# Nanobody variants against an Xre-family antitoxin

The target is the Xre-family antitoxin component of a Veillonellaceae toxin-antitoxin system, or possibly one domain of it. Its binding site combines helices and neighbouring loops, with nonpolar side chains lying among polar and charged ones.

Target sequence: MHFDYIRLRARIREKLGSDVVFAARLGISKTSLSLRLNNQLHFSQRDIYNSMRILQIRPDEVGAYFFERPRCEEFYF

Starting nanobody (VHH): QWQLVESGGGLVQAGGSLRLSCTASGFPFDPIYMGWYRQTAGNEREWVAWIDEDGYTQYADSVKGRFTISRDNAKNTVYLQMNSLKPEDTAVYYCAAIQIFPRLYTYAMYWGQGTPVTVSS

Predicted complex (target, then binder):
Amino acid sequence: MHFDYIRLRARIREKLGSDVVFAARLGISKTSLSLRLNNQLHFSQRDIYNSMRILQIRPDEVGAYFFERPRCEEFYF
Amino acid sequence: QWQLVESGGGLVQAGGSLRLSCTASGFPFDPIYMGWYRQTAGNEREWVAWIDEDGYTQYADSVKGRFTISRDNAKNTVYLQMNSLKPEDTAVYYCAAIQIFPRLYTYAMYWGQGTPVTVSS
């Protein structure tokens, strides 16, 4: 599955200014980030989690930034 | 069977403090993200705070500086210390856990049953 990361790219510019800064904060190379943003690698759970910290993304926004069609499964006790 | 069990709600006067607790148990994996939401009658649940397994926190603007979230990973418990409470903080407070499934392109939210907080003026 391929995603359009338009919102994620915009958030990176807004909060950090560049992909170079974001990759450094995420602990990966700019090349590795580019592979993820171009759908050649997946963002792992750890990558998404770290991205949310770095970019100040709320848990209820994760679908909007990392999934093309946000799907939320809600479970109630 | 998984559970999220909240406690610590009650009635308090404006300017007062309460400490909420939430313990997670019975999950097939430890929840990575835990947090608090709140809801008043007739309204959508409002995000309050979240904390990840490494202790990084985020807060809604309406509670920043007054509320503090913390986590005890050994007990799978999160706390919400609520200070300088206002009548507008009156709500049912829900503990939440979040799991992200990147290969399924989705995430799941798990909700507790809620603990009521009433702040009287």

The starting binder's CDR1 meets target Tyr49, and CDR2 meets Met52, Arg53 and Pro59. CDR3 covers target Gln45, Ile48, Val62 and Phe67 and pairs with the backbone of the C-terminal tail. Numbering is sequential along each chain and follows no antibody scheme.

All structures and binding effects here are computed predictions, not experimental measurements. Each mutant is built on and compared with the template, the best design so far.

## 1. Y56F and Y105H

Binder Tyr56 in CDR2 rests on target Arg53, while Tyr105 in CDR3 lies against Met1, Phe3 and Phe67. With both replaced, predicted affinity is about the same, and the template stays. Phe56 keeps the arginine contact, suggesting that the hydroxyl is dispensable. His105 only grazes target Phe67, Pro70 and Arg71.

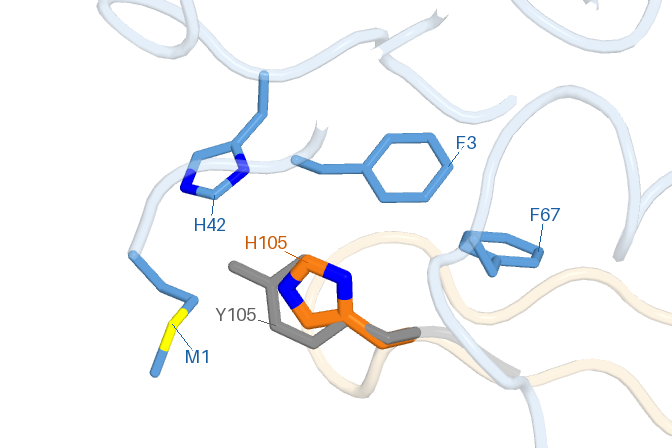
Y105H near target Met1, Phe3 and Phe67, with the old side chain gray, the new one orange and target residues blue. In every panel, a dashed line is a polar contact in that particular model; the discussion ignores those that don't recur across predictions.

## 2. P102I and Y105S

In CDR3, Pro102 touches target Gln45 and Ile48, and Tyr105 covers the Met1, Phe3 and Phe67 patch. Computed binding holds level, and neither mutation is kept. Ile102 retains only Gln45 and Ser105 only Phe3, so broad coverage of this patch appears unnecessary.

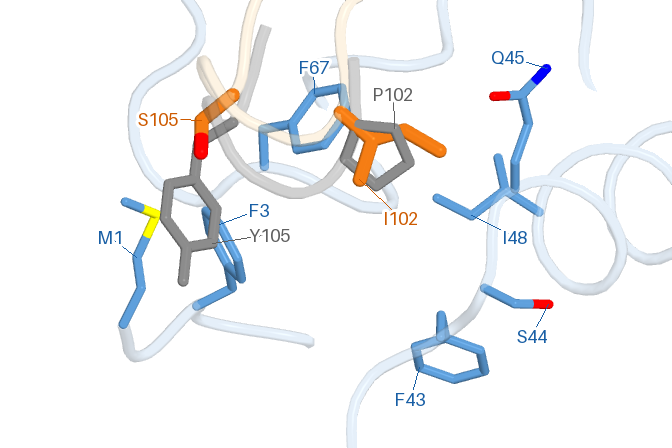
P102I and Y105S with target Phe3, Gln45, Ile48 and Phe67.

## 3. Q99N and Y105G

CDR3 Gln99 hydrogen-bonds to target Gln45, while Tyr105 contacts the nonpolar patch. The mutant performs much like the template in silico and does not replace it. The shorter Asn99 loses the bond, Gly105 scarcely reaches the patch, and framework Trp2 leaves the target's tail. These contacts seem to contribute little here, unless their loss is offset elsewhere.

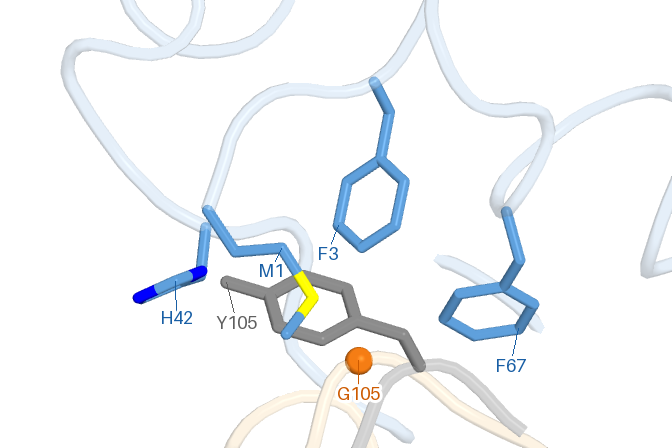
Y105G beside target Met1, Phe3, His42 and Phe67.

## 4. Y56I and Y105G

These mutations remove the binder rings lying on target Arg53 and on the Met1, Phe3 and Phe67 patch. Predicted affinity hardly moves, and the template stands. Ile56 still meets Arg53, while Gly105 makes only marginal contact. Neither position seems to require an aromatic side chain.

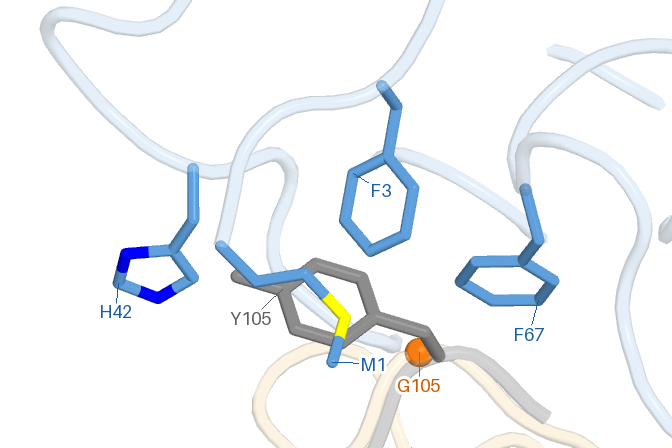
Y105G with target Met1, Phe3, His42 and Phe67.

## 5. Y33F and T106S

CDR1 Tyr33 and CDR3 Thr106 touch target Tyr49 and Arg71, respectively, each hydrogen-bonding to its partner's backbone. Computed binding is essentially unchanged, so the pair is set aside. Both bonds disappear, but Ser106 stays against Arg71, and Phe33 contacts Met52 and Pro59 as well as Tyr49. The added nonpolar contact may compensate.

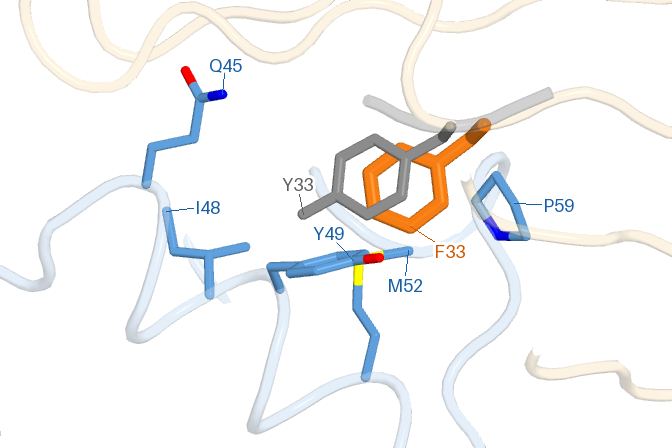
Y33F among target Tyr49, Met52 and Pro59.

## 6. R103F and Y105I

CDR3 Arg103 has no consistent target partner, whereas Tyr105 meets Met1, Phe3 and Phe67. Predicted affinity falls, and the template is retained. The mutant cannot be placed reliably on the target, so contacts offer no explanation. Losing a charge or adding a β-branched residue might alter the loop's shape.

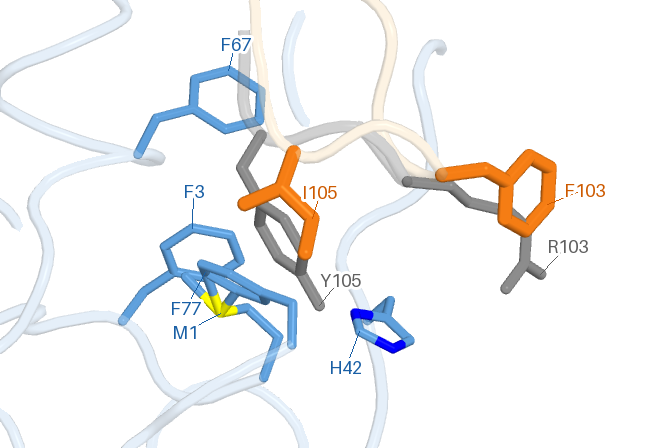
R103F and Y105I with target Met1, Phe3, Phe67 and Phe77.

## 7. I32S and W50I

Ile32 in CDR1 leans on target Tyr49, and Trp50 in CDR2 on Pro59. This mutant underperforms in silico and is dropped. Its bound arrangement is uncertain. Both mutations reduce nonpolar surface, and aromatic rings often sit well against proline, so either could be responsible.

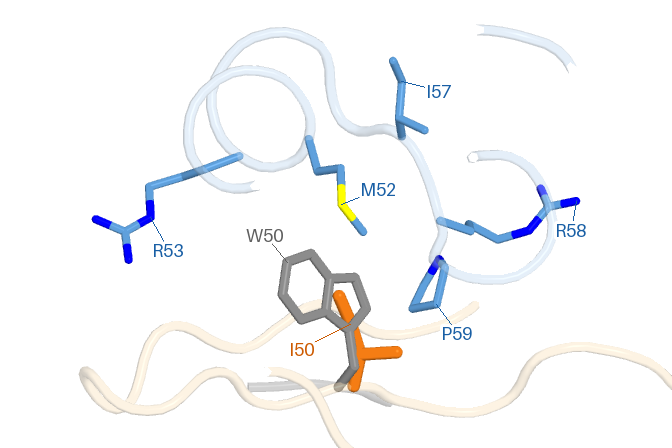
W50I near target Met52, Arg58 and Pro59.

## 8. Y107G and Y110T

CDR3 Tyr107 contacts target Val62, Gly63, Arg71 and Cys72 and forms backbone hydrogen bonds with Arg71 and Glu73. Binder Tyr110 lies on target Phe75. Computed binding goes down, leaving the template in place. No dependable complex emerges. Removing both rings probably costs packing, and glycine may also loosen the paired backbone.

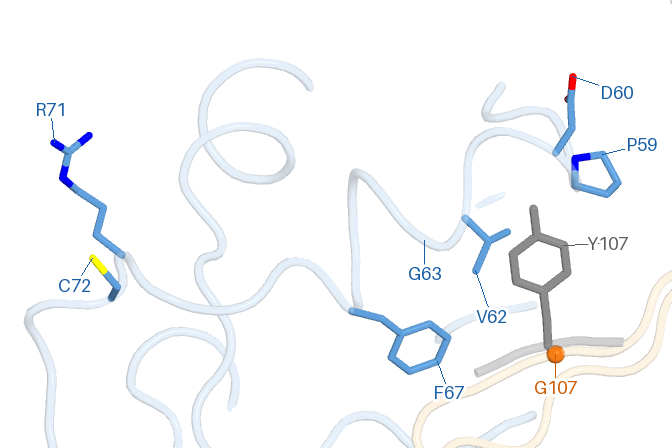
Y107G with target Val62, Gly63, Arg71 and Cys72.

## 9. Y33F and M109I

Binder Tyr33 contacts target Tyr49, while CDR3 Met109 pairs its backbone with Glu73 and Phe75. Predicted affinity is comparable, and the template does not change. Phe33 again trades its hydrogen bond for contact with Met52 and Pro59. Ile109 adds target Cys72 and preserves the pairing, plausibly because backbone bonds need no particular side chain.

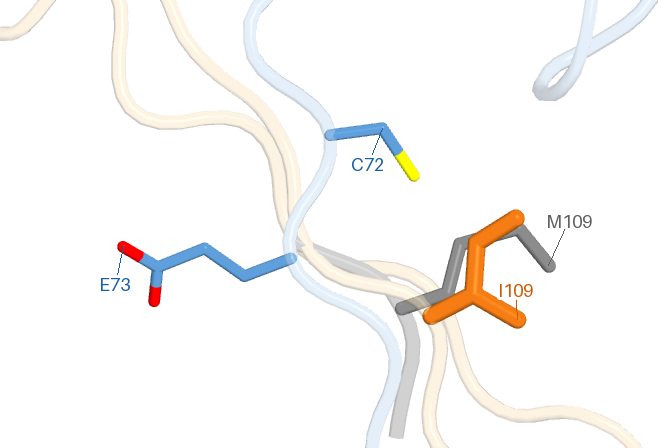
M109I beside target Cys72 and Glu73.

## 10. P102A and Y105G

Binder Pro102 sits against target Gln45 and Ile48, and Tyr105 against Met1, Phe3 and Phe67. Predicted affinity rises, and this mutant becomes the template.

Ala102 now contacts target Ser44 and Gln45, while Gly105 only brushes the patch. Binder Ile100 gains backbone hydrogen bonds to Gln45 and Tyr49, and Trp2 leaves the target's tail. Replacing the rigid proline may let CDR3 settle against the helix. Y105G brings no gain with its partners in mutants 3 and 4, which points to P102A or the combination.

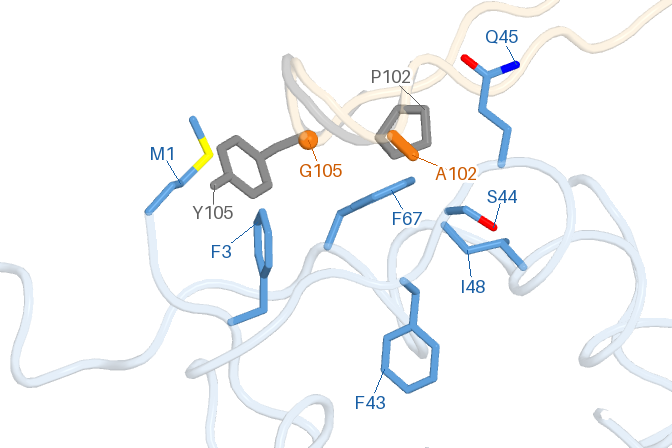
P102A and Y105G with target Phe3, Ser44, Gln45, Ile48 and Phe67.

## 11. D52G and E53L

In the new template, CDR2 Asp52 only skims target Arg53, and binder Glu53 forms a salt bridge with Arg46. Computed binding goes up, and both mutations are carried forward.

Gly52 and Leu53 make only slight contact with target Tyr49. However, binder Asp54 now hydrogen-bonds to and rests against that tyrosine, and Ile32 reaches Gln45, although Ile100 loses its new backbone bonds. The benefit may come from CDR2 rearranging around Tyr49, enough to outweigh the lost salt bridge.

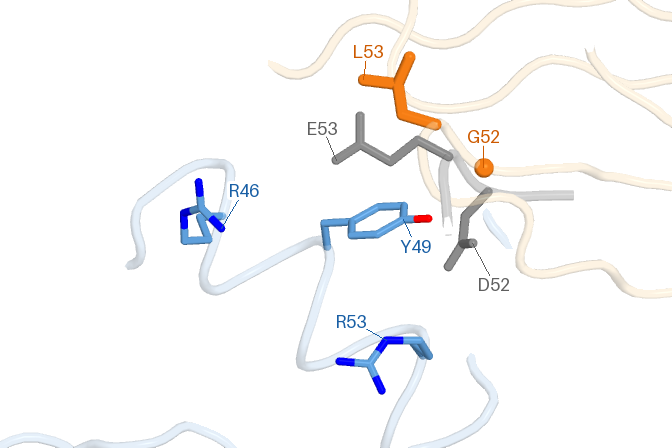
D52G and E53L near target Arg46, Tyr49 and Arg53.

## 12. Y56R and T106S

Binder Tyr56 rests on target Arg53, while Thr106 by now just grazes Phe67. Predicted affinity is lower, and the pair is discarded. Arg56 keeps the contact but brings a positive charge close to Arg53, whereas Ser106 behaves like threonine. Repulsion is the likely cause, since uncharged Phe56 and Ile56 are tolerated in earlier mutants.

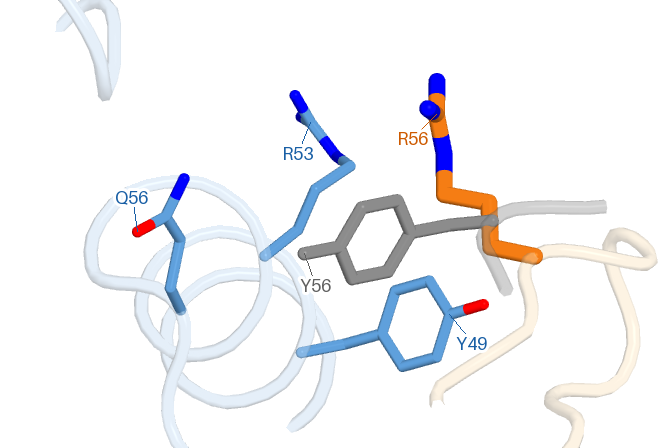
Y56R with target Tyr49, Arg53 and Gln56.

## 13. G105I and T106L

CDR3 Gly105 lightly touches target Met1, Phe3 and Phe67, and Thr106 brushes Phe67. Computed binding goes down sharply, so the template stays. Ile105 packs against the patch, and Leu106 remains peripheral, so the contacts do not explain the loss. Ile105 also occurs in mutant 6, hinting that β-branching suits this loop poorly, though it is never tested alone.

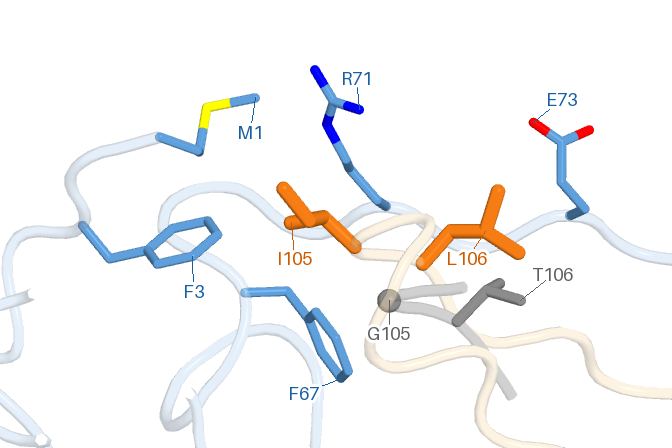
G105I and T106L beside target Met1, Phe3 and Phe67.

## 14. D30I and I32L

In CDR1, Asp30 has no stable target contact, and Ile32 meets Gln45 and Tyr49. The mutant outperforms the template in silico by a wide margin and replaces it.

Ile30 also lacks a steady partner, and Leu32 keeps the same neighbours. The gains appear in CDR3, where Ile98 meets target Asp60, Gln99 hydrogen-bonds to Gln45, and Ile100 meets Val62. Binder Tyr33 loses contact with Met52. Leucine's different shape may seat the binder better, but removing the Asp30 charge could also matter.

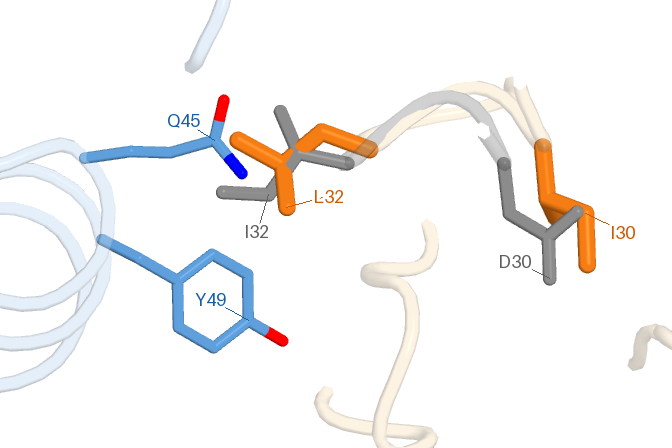
D30I and I32L with target Gln45 and Tyr49.

## 15. Y33K and G52L

Binder Tyr33 lies against target Tyr49 and Pro59, and Gly52 just reaches Tyr49. Predicted affinity falls steeply, and neither mutation is kept. The mutant's placement is too uncertain to assign contacts. Lysine may put a charge on a surface suited to a ring, and leucine may disturb the turn that glycine permits.

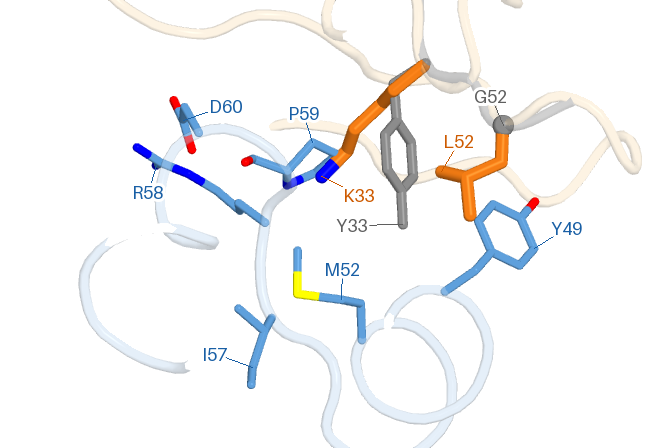
Y33K and G52L laid onto the template's pose, with target Tyr49, Met52 and Pro59.

## 16. G52V and Q99Y

Binder Gly52 sits at the edge of target Tyr49, and Gln99 hydrogen-bonds to Gln45. Predicted affinity is far lower, and the template is unchanged. Neither new residue holds a target contact. Packing is also lost between binder Leu32 and Gln45, Asp54 and Tyr49, and Ile98 and Asp60. New polar contacts, including a salt bridge from Asp54 to target Arg53, apparently cannot offset this shift.

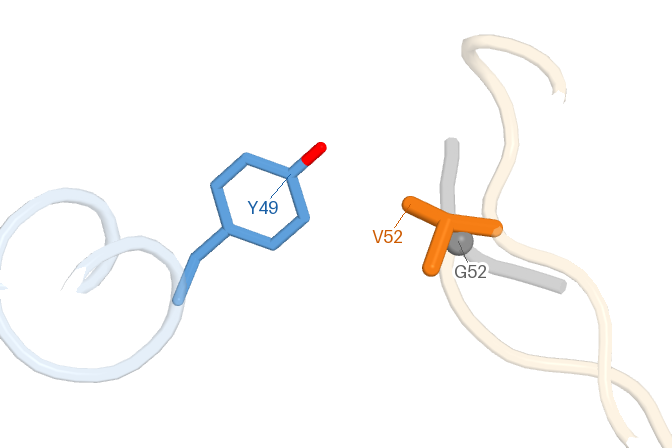
G52V beside target Tyr49.

## 17. L32Q and Y33F

CDR1 Leu32 contacts target Gln45 and Tyr49, and Tyr33 contacts Tyr49 and Pro59. The mutant underperforms in silico and is not retained. Gln32 only skims leucine's partners, Phe33 adds target Met52, and binder Gln99 loses its hydrogen bond. Because Y33F is tolerated twice on the starting template, the polar Gln32 is the likelier cause.

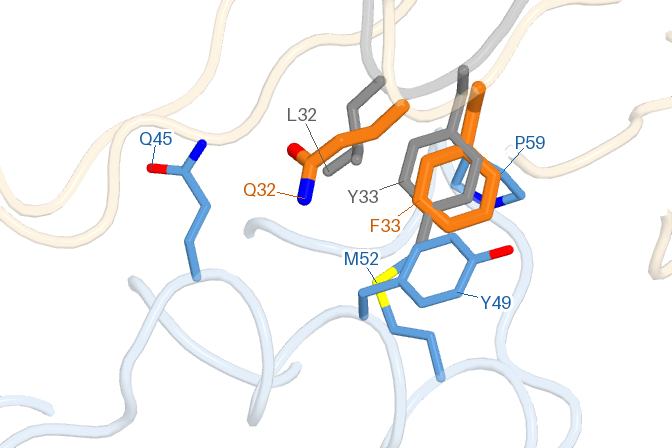
L32Q and Y33F with target Gln45, Tyr49, Met52 and Pro59.

## 18. Q99Y and T106S

In CDR3, Gln99 bonds to target Gln45, and Thr106 lightly touches Phe67. Computed binding goes down markedly, and the template stands. Tyr99 finds no steady partner, binder Ile98 and Ile100 lose Asp60 and Val62, respectively, and Ser106 stays marginal. Q99Y is shared with mutant 16, making it the main suspect. Since Asn99 loses the same bond without evident cost on the starting template, tyrosine's bulk may be the problem.

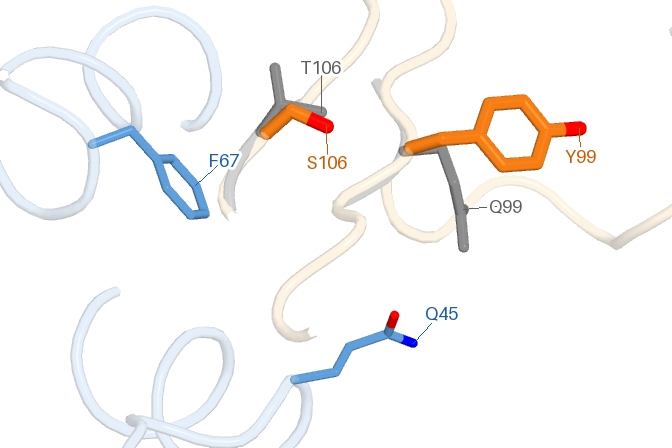
Q99Y and T106S near target Gln45 and Phe67.

## Final design and target preferences

The best design is mutant 14, which carries D30I, I32L, D52G, E53L, P102A and Y105G. Its predicted affinity is far higher than that of the start, and its interface is modelled with confidence.

Final sequence: QWQLVESGGGLVQAGGSLRLSCTASGFPFIPLYMGWYRQTAGNEREWVAWIGLDGYTQYADSVKGRFTISRDNAKNTVYLQMNSLKPEDTAVYYCAAIQIFARLGTYAMYWGQGTPVTVSS

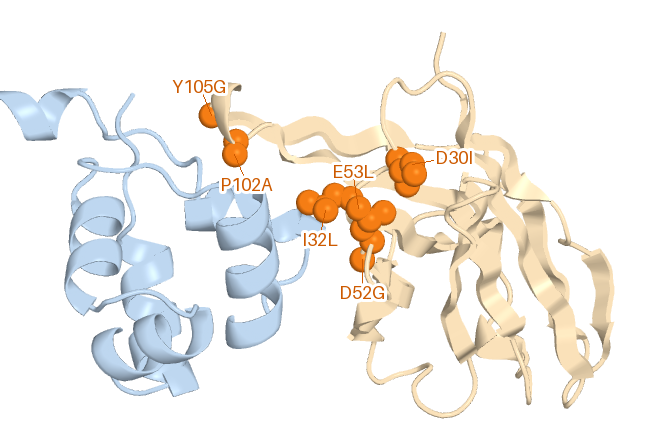
The whole final complex, with the target pale blue, the binder pale orange and side chains that differ from the start as orange spheres.

The predictions favor a binder centred on the target's helices, and the final interface lacks the initial pairing with the tail. Nonpolar and aromatic binder residues carry much of it: Leu32 on Gln45 and Tyr49, Tyr33 on Tyr49 and Pro59, Trp50 and Ile98 on Pro59, and Ile100 and Tyr107 on Val62 and Phe67. Hydrogen bonds link binder Tyr37, Asp54, Gln58 and Gln99 to target Asp60, Tyr49, the Ile57 backbone and Gln45, respectively.

The predictions also favor small residues at binder positions 52, 102 and 105, an uncharged one at 56, and Ile30 and Leu53 alongside their partner mutations. They disfavor mutants with a polar residue at 32, a positive charge at 33 or 56, valine or leucine at 52, tyrosine at 99, isoleucine at 105, or no ring at 50 or 107. Because every mutant changes two residues, these single-position preferences remain inferences.